The target is a thioesterase from Actinomycetota.

Target sequence: MGELAERMGVLWHVLTPEHSVASMPVEGNRQPVGLLHGGAHVVLAESMGSMAANLHAGQDRLAMGIEINASHSRSVRSGFVIATCDALHLGSTLATHEIVIRDEEGHRLSTVRMTNIIREAR

Starting nanobody sequence: QVQLVESGGGMVQPGGSLRLSCAASGFTISDYSTSWVRRAPGKGPEWVSTIALFDAGINYADSVKGRFTISRDNAKNTLYLQMNSLKPEDTALYYCAAIDGSGEKLHWGQGTQVTVSS

Modelled complex:
Amino acid sequence: MGELAERMGVLWHVLTPEHSVASMPVEGNRQPVGLLHGGAHVVLAESMGSMAANLHAGQDRLAMGIEINASHSRSVRSGFVIATCDALHLGSTLATHEIVIRDEEGHRLSTVRMTNIIREAR
Amino acid sequence: QVQLVESGGGMVQPGGSLRLSCAASGFTISDYSTSWVRRAPGKGPEWVSTIALFDAGINYADSVKGRFTISRDNAKNTLYLQMNSLKPEDTALYYCAAIDGSGEKLHWGQGTQVTVSS
């Protein structure tokens, strides 16, 4: 979903409000020295957290991102990354998700937490 | 032990058709997001199509939309790719790939070669 995520090659594998899984290629998303760009992790995570929060919010409400933080702990140079997005809190006003991004072998690369505020869509 | 074995590749003229199969063992294919990915000579992997889980649906790369159809037979535990109107640029080694609902690990098959030439 989302134009930027599609251009980065993001693919959805599981999509529910409580848990989702997406992948992204390293190719096309590298920083100048050849490692997956730290910002690419953040875009992937934001896309997942935003989607999950909007599925929770439902048709008549809109989830809008108000906070995201990320810690990058390991680099990757090739292949695909796999991100999991899990709900920490699904409330009427706030939704908070944790997104963990791993390499193909399951090694953690980044840990992200995102909070969305839920408002009437009007 | 998770295994994916592709078959059905071969040589075909432009405009022709092929059906690829990916037999899964060691897991139930309907519990996984399953994809076709191809590698043309001298190039990196290019995603082709995915049957995802739950609300994520079925998706295709723009380059194959309308020509390729991904499908799954749960009773046979097998993923398929029906490829029609083949072009020389479809020449590649075609892999199936699987990722379970937990999202912790990506599994690959060995690949099957598709060659489209006149």
């Amino acid at each position: 979903m989302g134009e930027l995520a599609e251009r980065m090659g993001v693919l959805w594998h599981v999509l529910t409000p409580e848990h989702s899984v997406a992948s992204m290629p390293v190719e096309g998303n590298r920083q100048p020295v050849g490692l997956l760009h730290g910002g690419a992790h953040v875009v992937l995570a934001e896309s997942m957290g935003s989607m999950a929060a909007n599925l929770h919010a439902g048709q008549d409400r809109l989830a809008m991102g108000i906070e995201i933080n990320a810690s990058h702990s390991r680099s990757v140079r090739s292949g695909f990354v796999i991100a999991t997005c899990d709900a920490l809190h699904l409330g009427s006003t706030l939704a908070t998700h944790e997104i963990v991004i791993r390499d193909e072998e399951g090694h953690r690369l980044s840990t992200v937490r995102m909070t969305n505020i839920i408002r009437e869509a009007r | 032990q998770v295994q994916l074995v592709e078959s059905g590749g071969g040589m075909v003229q432009p405009g022709g058709s092929l059906r690829l199969s990916c037999a899964a063992s060691g897991f139930t294919i309907s519990d996984y997001s399953t994809s076709w990915v191809r590698r043309a000579p001298g190039k990196g992997p290019e995603w082709v199509s995915t049957i995802a889980l739950f609300d994520a649906g079925i998706n295709y790369a723009d380059s194959v939309k309308g020509r390729f159809t991904i499908s799954r037979d749960n009773a046979k535990n097998t993923l398929y790719l029906q490829m029609n109107s083949l072009k020389p640029e479809d020449t590649a080694l075609y892999y199936c790939a699987a990722i379970d609902g937990s999202g912790e690990k990506l599994h690959w098959g060995q690949g099957t070669q598709v060659t489209v030439s006149s």

Binding was never measured, and all structures and outcomes here are a model's predictions.

## Round 1: L106I

Binder Leu106, in CDR3, lay against target Phe80 and Glu104 and shared a backbone hydrogen bond with the latter. L106I was predicted to be neutral, so the starting design was kept. Isoleucine touched target Ile82 and Glu104, apparently trading one hydrophobic contact for another.

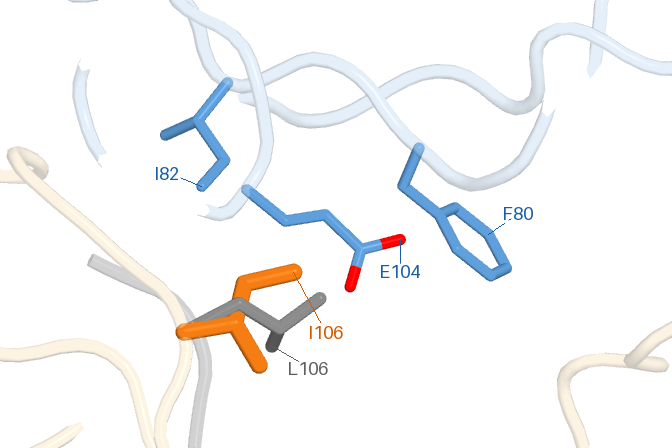
L106I with target Phe80, Ile82 and Glu104, showing the old side chain in gray, the new in orange and target residues in blue. The close-ups each come from a single predicted structure, whose polar contacts are dashed; the discussion ignores those that don't recur across predictions.

## Round 2: F54G and E104D

Binder Phe54, in CDR2, rested on target Val14 and Thr16, while the binder's Glu104, in CDR3, grazed target Asp103, Glu105 and Gly106. With F54G and E104D, computed binding went down, and neither was kept. The model could not place the variant reliably, leaving the cause unclear.

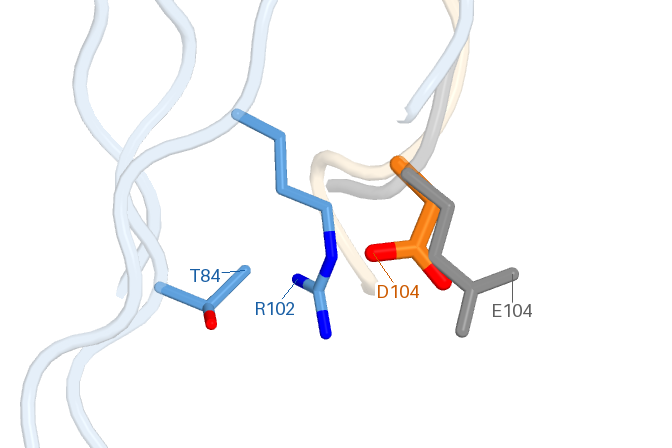
E104D overlaid on the earlier pose, near target Thr84 and Arg102.

## Round 3: D55M and G101E

D55M replaced a CDR2 aspartate that touched target Leu15, and G101E a CDR3 glycine whose backbone hydrogen-bonded to target His19. Predicted binding was far stronger, making this the best design so far.

Binder Met55 packed against target Leu15 and Pro17 and added a backbone hydrogen bond with Leu15, while binder Glu101 kept the bond to target His19. Methionine probably suited this nonpolar patch better than a charged carboxylate, although neither substitution was tested alone.

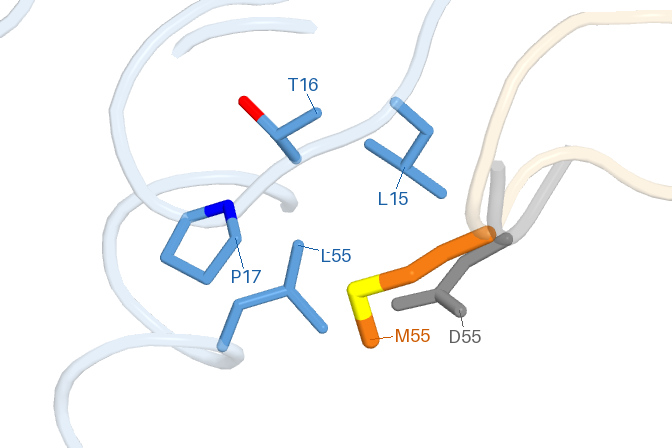
D55M with target Leu15, Thr16, Pro17 and Leu55.

## Round 4: S33Y and A52Y

Binder Ser33 in CDR1 and Ala52 in CDR2 both sat against target His13, and the serine also hydrogen-bonded to it. S33Y with A52Y was predicted to be highly damaging and was dropped. No dependable pose emerged, perhaps because two aromatic rings could not fit where small side chains had flanked the histidine.

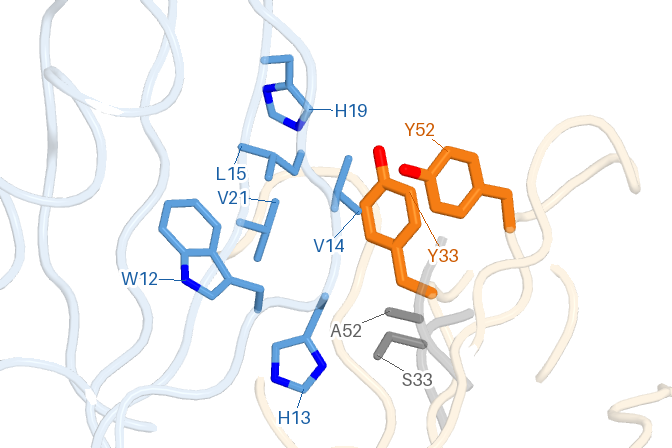
S33Y and A52Y with target residues including Trp12, His13 and Val14.

## Round 5: S33R and I99V

S33R changed the same binder serine beside target His13, while I99V shortened a CDR3 residue that contacted target His13 and Ile82. By the model, the variant was much less likely to bind than the best design so far, and it was set aside. Its placement was uncertain. Arginine may have crowded the histidine, and valine may have covered it less well.

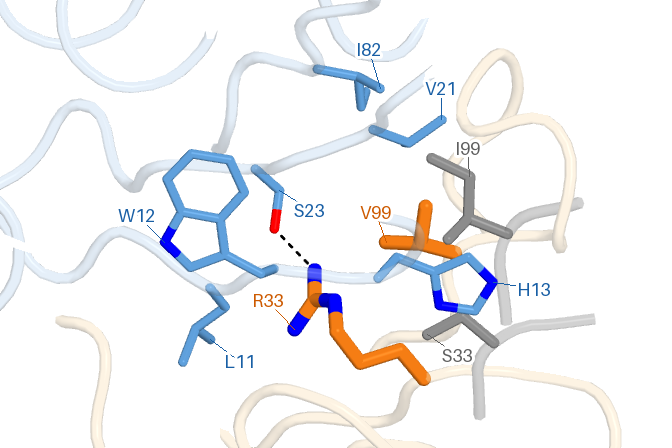
S33R and I99V with target residues including His13, Val21 and Ile82.

## Round 6: L53V and L106G

Binder Leu53, in CDR2, leaned on target Val14 and made backbone hydrogen bonds with target His13 and Leu15. Binder Leu106 touched target Phe80 and Glu104. Computed binding fell sharply with L53V and L106G, and both were discarded.

The model settled on no clear arrangement. Glycine's lack of a side chain could have cost hydrophobic packing, and the shorter, beta-branched valine may have fitted poorly.

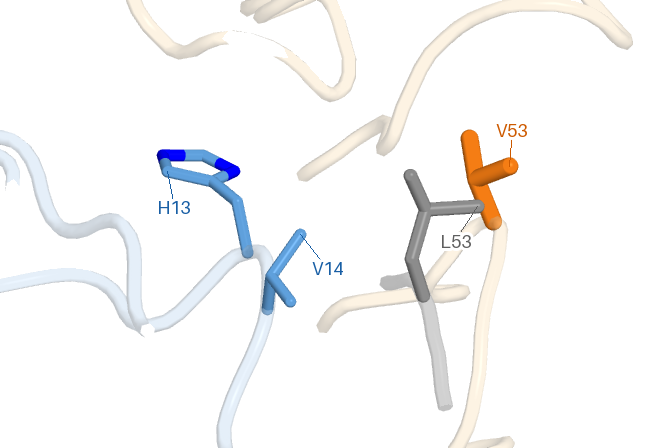
L53V with target His13 and Val14.

## Round 7: G103A

G103A added a methyl group to a CDR3 glycine that only brushed target Val21, Ile82 and Thr84. It was predicted to be strongly deleterious and was not retained. The nanobody adopted a different pose, in which its Ala103 had no consistent target contact. The original fit probably required either glycine's small size or a backbone shape that other residues adopt less easily.

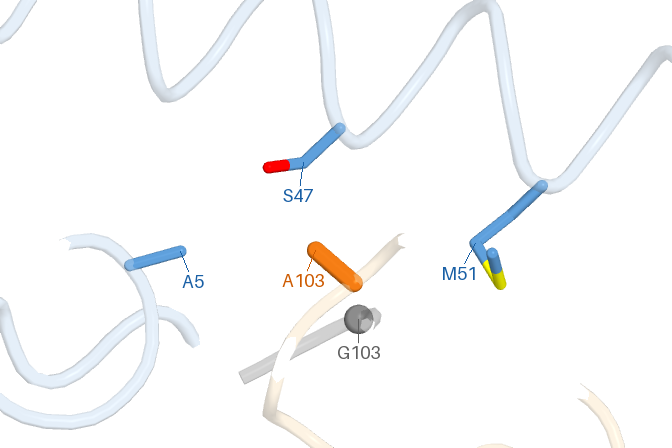
G103A near target Ala5, Ser47 and Met51, with the earlier binder overlaid on the variant's pose.

## Round 8: L53P and A56R

In CDR2, L53P replaced the leucine lying along target His13, Val14 and Leu15, and A56R an alanine touching target Trp12. Predicted binding was far weaker, so the round 3 design stayed. The new contacts could not be established. Proline lacks a backbone amide hydrogen and may have disrupted pairing with the target strand, while arginine may have been too bulky.

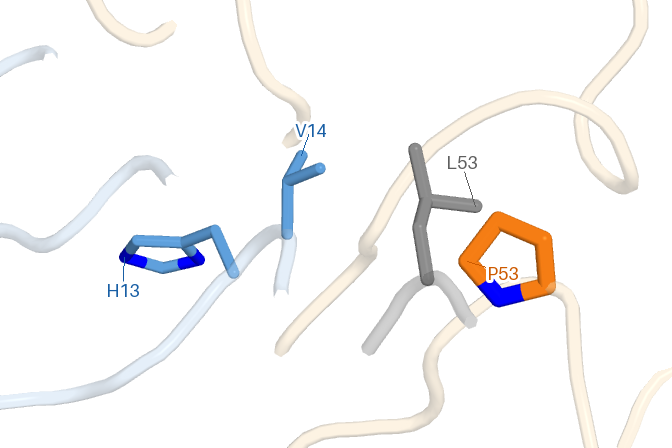
L53P overlaid on the earlier pose, beside target His13 and Val14.

## Round 9: S33D and L53P

S33D put a carboxylate in place of the hydroxyl bonded to target His13, and L53P again replaced the leucine on target Val14. The model rated this pair much less likely to bind, and it was rejected. There was no trustworthy pose, but burying a charge and constraining the CDR2 backbone were both plausible costs.

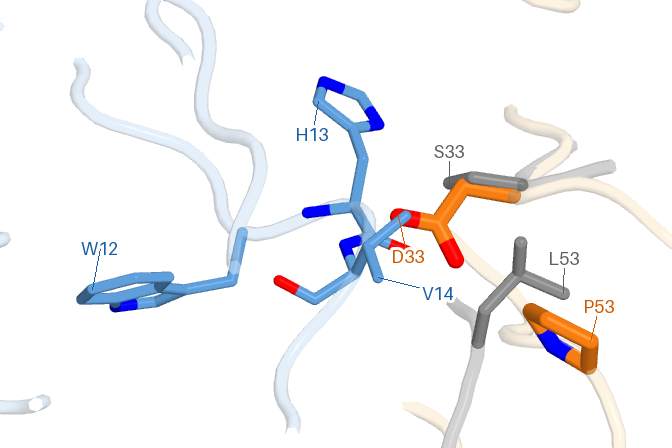
L53P and S33D overlaid on the earlier pose, with target Trp12, His13 and Val14.

## Round 10: L53I and I99N

L53I moved the branch point of the side chain on target Val14, and I99N replaced the isoleucine against target His13 and Ile82. Together they were predicted to be very damaging, and neither went forward. The complex was poorly defined. Polar asparagine may have weakened hydrophobic packing, though the altered shape at binder position 53 could also have mattered.

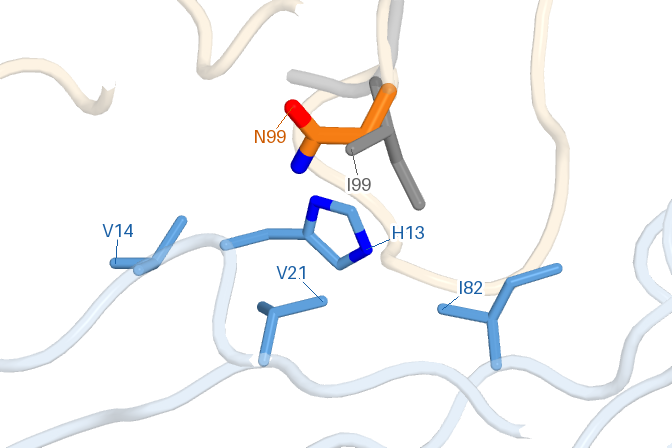
I99N overlaid on the earlier pose, with target His13, Val14, Val21 and Ile82.

## Round 11: D100R and G103P

In CDR3, binder Asp100 skimmed target Val14, and binder Gly103 lay close to target Val21, Ile82 and Thr84. D100R with G103P sent computed binding steeply down, leaving the best design so far unchanged. No reliable pose was found. Since alanine alone had been damaging at binder position 103, losing the glycine might have sufficed, and the effect of the charge reversal remained unknown.

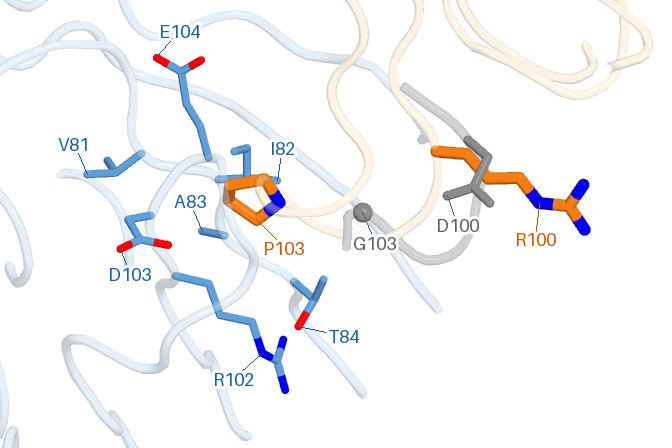
G103P and D100R overlaid on the earlier pose, with target residues including Ile82, Thr84 and Arg102.

## Round 12: D100S

D100S removed the charge from the binder aspartate that lightly touched target Val14. The substitution was predicted to be beneficial, and the variant became the best design so far.

Serine made the same faint contact. Further along CDR3, however, binder Lys105 now packed against target Glu105, and binder Leu106 regained its backbone hydrogen bond with target Glu104. The effect was probably indirect, with a small neutral residue letting the loop settle more favorably.

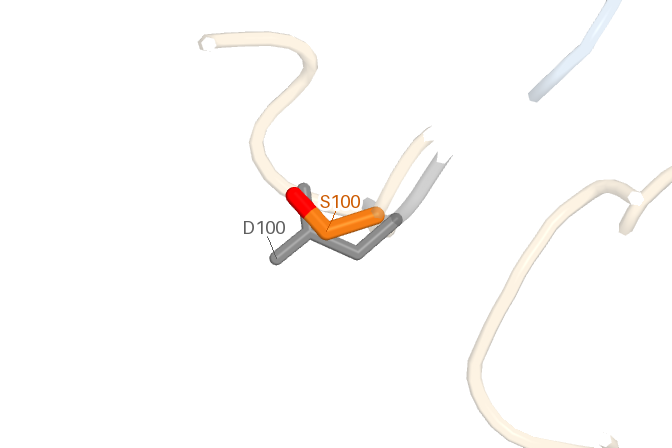
D100S, with no target residue near enough to be drawn.

## Round 13: S33Y and F54Y

S33Y enlarged the binder residue hydrogen-bonded to target His13, and F54Y added a hydroxyl to the ring on target Val14 and Thr16. Predicted binding was much weaker than for the round 12 design, which was kept. The model was unsure where the variant sat. Crowding at the histidine would fit the other results at binder position 33, although each involved a second substitution.

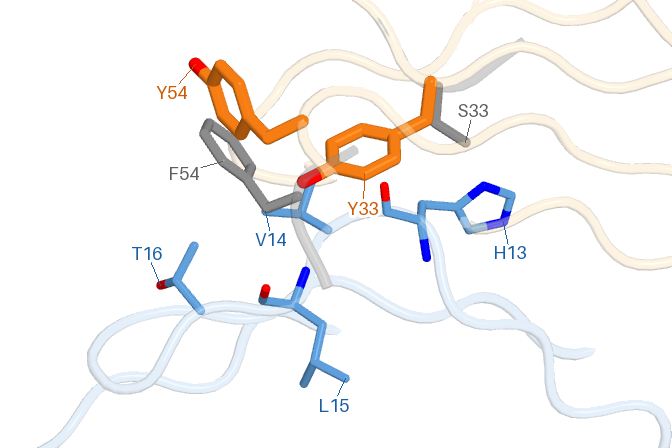
S33Y and F54Y overlaid on the earlier pose, with target His13 through Thr16.

## Round 14: S102N and G103L

Binder Ser102 made glancing contact with target His19, Val21 and Thr84, as binder Gly103 did with target Val21, Ile82 and Thr84. S102N with G103L was predicted to be severely deleterious and was abandoned. No convincing pose resulted. Loss of the glycine was again the likelier cause, given the outcome with alanine.

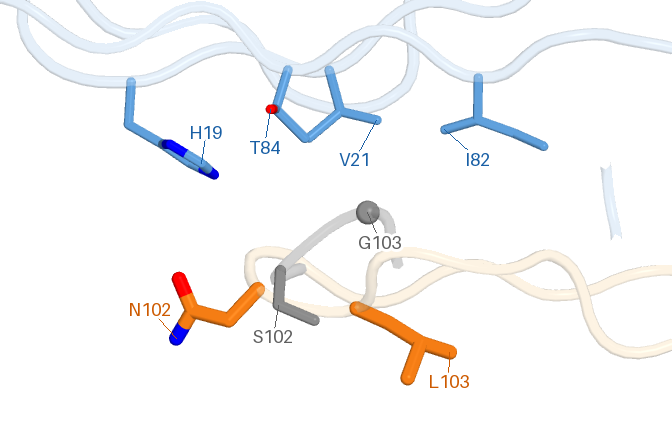
G103L and S102N with target His19, Val21, Ile82 and Thr84.

## Round 15: L53H

L53H changed only the binder leucine that covered target Val14 and paired with the backbone of target His13 and Leu15. Computed binding dropped a long way, so leucine stayed. Although the variant had no well-defined pose, the result showed that this side chain mattered in its own right. A flat, polar ring probably matched the valine less well than leucine did.

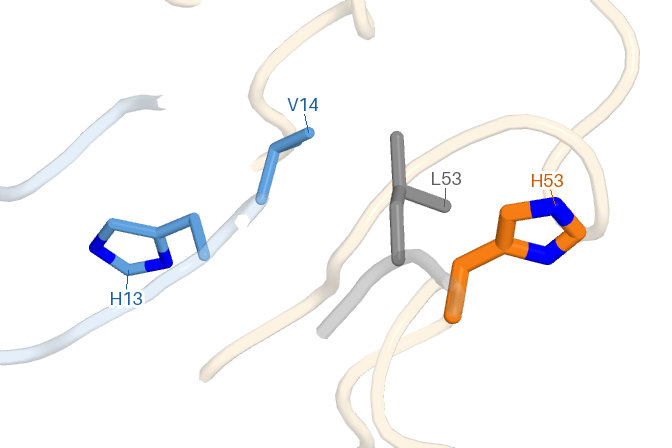
L53H with target His13 and Val14.

## Round 16: S102Q and L106I

S102Q lengthened the CDR3 residue bordering target His19, Val21 and Thr84. L106I replaced a leucine that by now touched target Phe80, Ile82 and Glu104. The pair was predicted to be advantageous and was carried forward in the best design so far.

Binder Gln102 still made only light contacts. Binder Ile106 left target Phe80 but kept the other contacts, including the backbone bond with target Glu104. Meanwhile, the binder's framework Val37 met target Phe80, and binder Ile99 lost contact with target Ile82. This hydrophobic repacking may explain the gain. L106I alone had been neutral, but in a different background, so neither substitution could take sole credit.

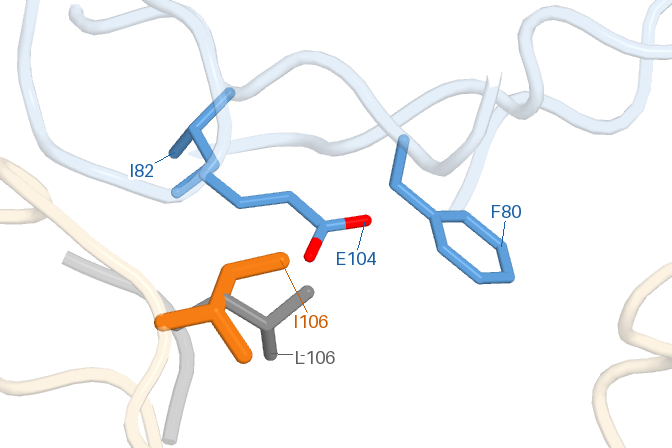
L106I with target Phe80, Ile82 and Glu104.

## Round 17: K105R and I106E

Binder Lys105 lay against target Glu105, and binder Ile106 against target Ile82 and Glu104. With K105R and I106E, the nanobody was far less likely to bind, by the model, and both were dropped. Its position was unresolved. Arginine preserved the positive charge, so the likelier problem was a glutamate facing a hydrophobic patch and an acidic target loop.

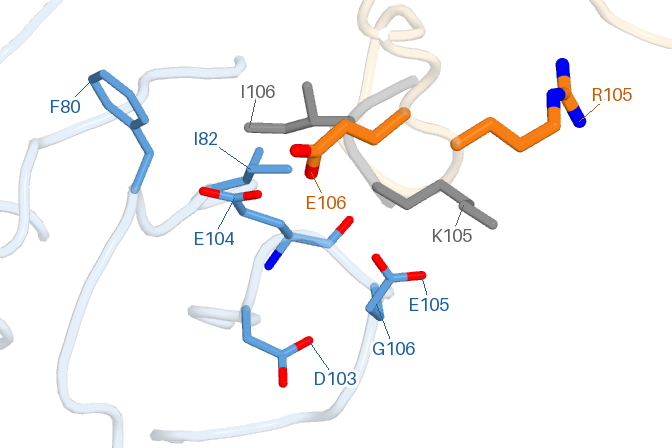
I106E and K105R overlaid on the earlier pose, with target Phe80, Ile82 and Asp103 through Gly106.

## Round 18: S35Y and L53S

S35Y replaced a CDR1 serine that just reached target His13, and L53S the leucine on target Val14. Predicted binding weakened greatly, and the round 16 design remained. The model offered no firm pose. Serine probably sacrificed leucine's nonpolar packing, while tyrosine may have added unwanted bulk near the histidine.

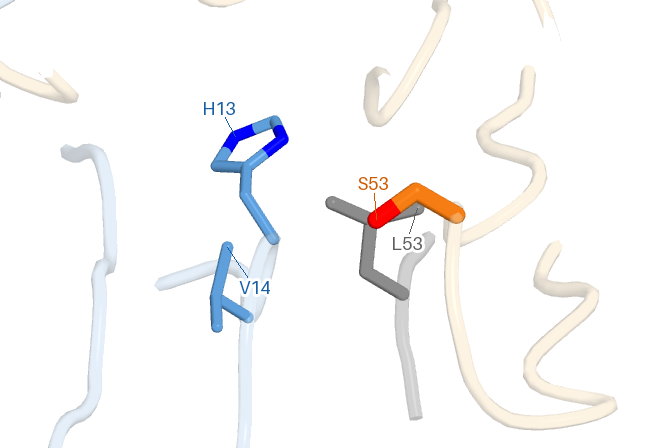
L53S overlaid on the earlier pose, beside target His13 and Val14.

## Round 19: F54G

F54G, now alone, removed the binder ring resting on target Val14 and Thr16. It was predicted to be tolerated, with no clear gain, so phenylalanine was kept. Glycine merely grazed target Leu15, suggesting that the ring's contacts contributed little. That pointed toward E104D, or the combination, as the problem in round 2, although the background had since changed.

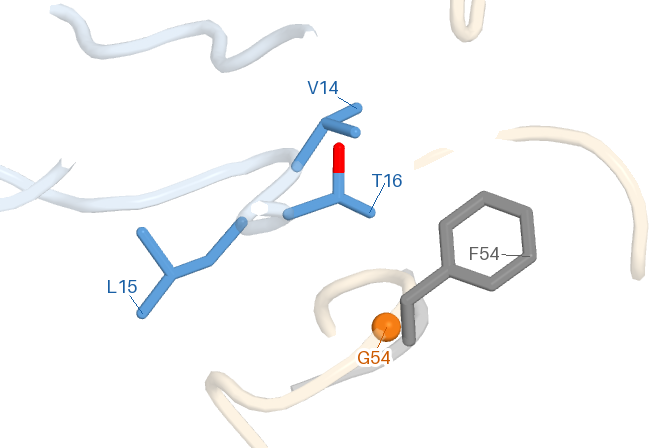
F54G with target Val14, Leu15 and Thr16.

## The resulting design

The best design overall came from round 16 and carried D55M, D100S, G101E, S102Q and L106I. Its predicted binding was far stronger than the starting design's, and its interface was modelled with confidence.

Final sequence: QVQLVESGGGMVQPGGSLRLSCAASGFTISDYSTSWVRRAPGKGPEWVSTIALFMAGINYADSVKGRFTISRDNAKNTLYLQMNSLKPEDTALYYCAAISEQGEKIHWGQGTQVTVSS

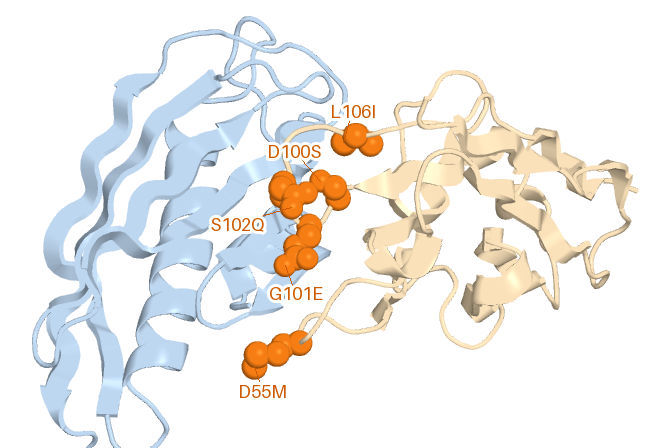
The whole complex, with the target pale blue, the binder pale orange and side chains differing from the start as orange spheres.

The predictions favored a binder that held two parts of the target through backbone hydrogen bonds and nonpolar packing. At the target strand from Leu11 to Thr16, they favored leucine at binder position 53 over target Val14, and methionine at binder position 55 against target Leu15 and Leu55. The binder's small Ser33 and Ala52 and its hydrophobic Ile99 surrounded target His13, though these were only varied in pairs. Binder position 54 did not need its ring.

At target Phe80, Ile82 and the nearby acidic loop, the model favored a branched hydrophobic residue at binder position 106, supported by binder Lys105 and framework Val37, Pro45 and Trp108. Elsewhere in CDR3, it preferred serine to aspartate at position 100 and retained the backbone bond from position 101 to target His19.

The clearest changes to avoid, each predicted to be damaging in a single substitution, were replacements of binder Leu53 and Gly103. Paired substitutions also argued against bulk or charge at binder position 33, a polar residue at 99, and glycine or an acid at 106.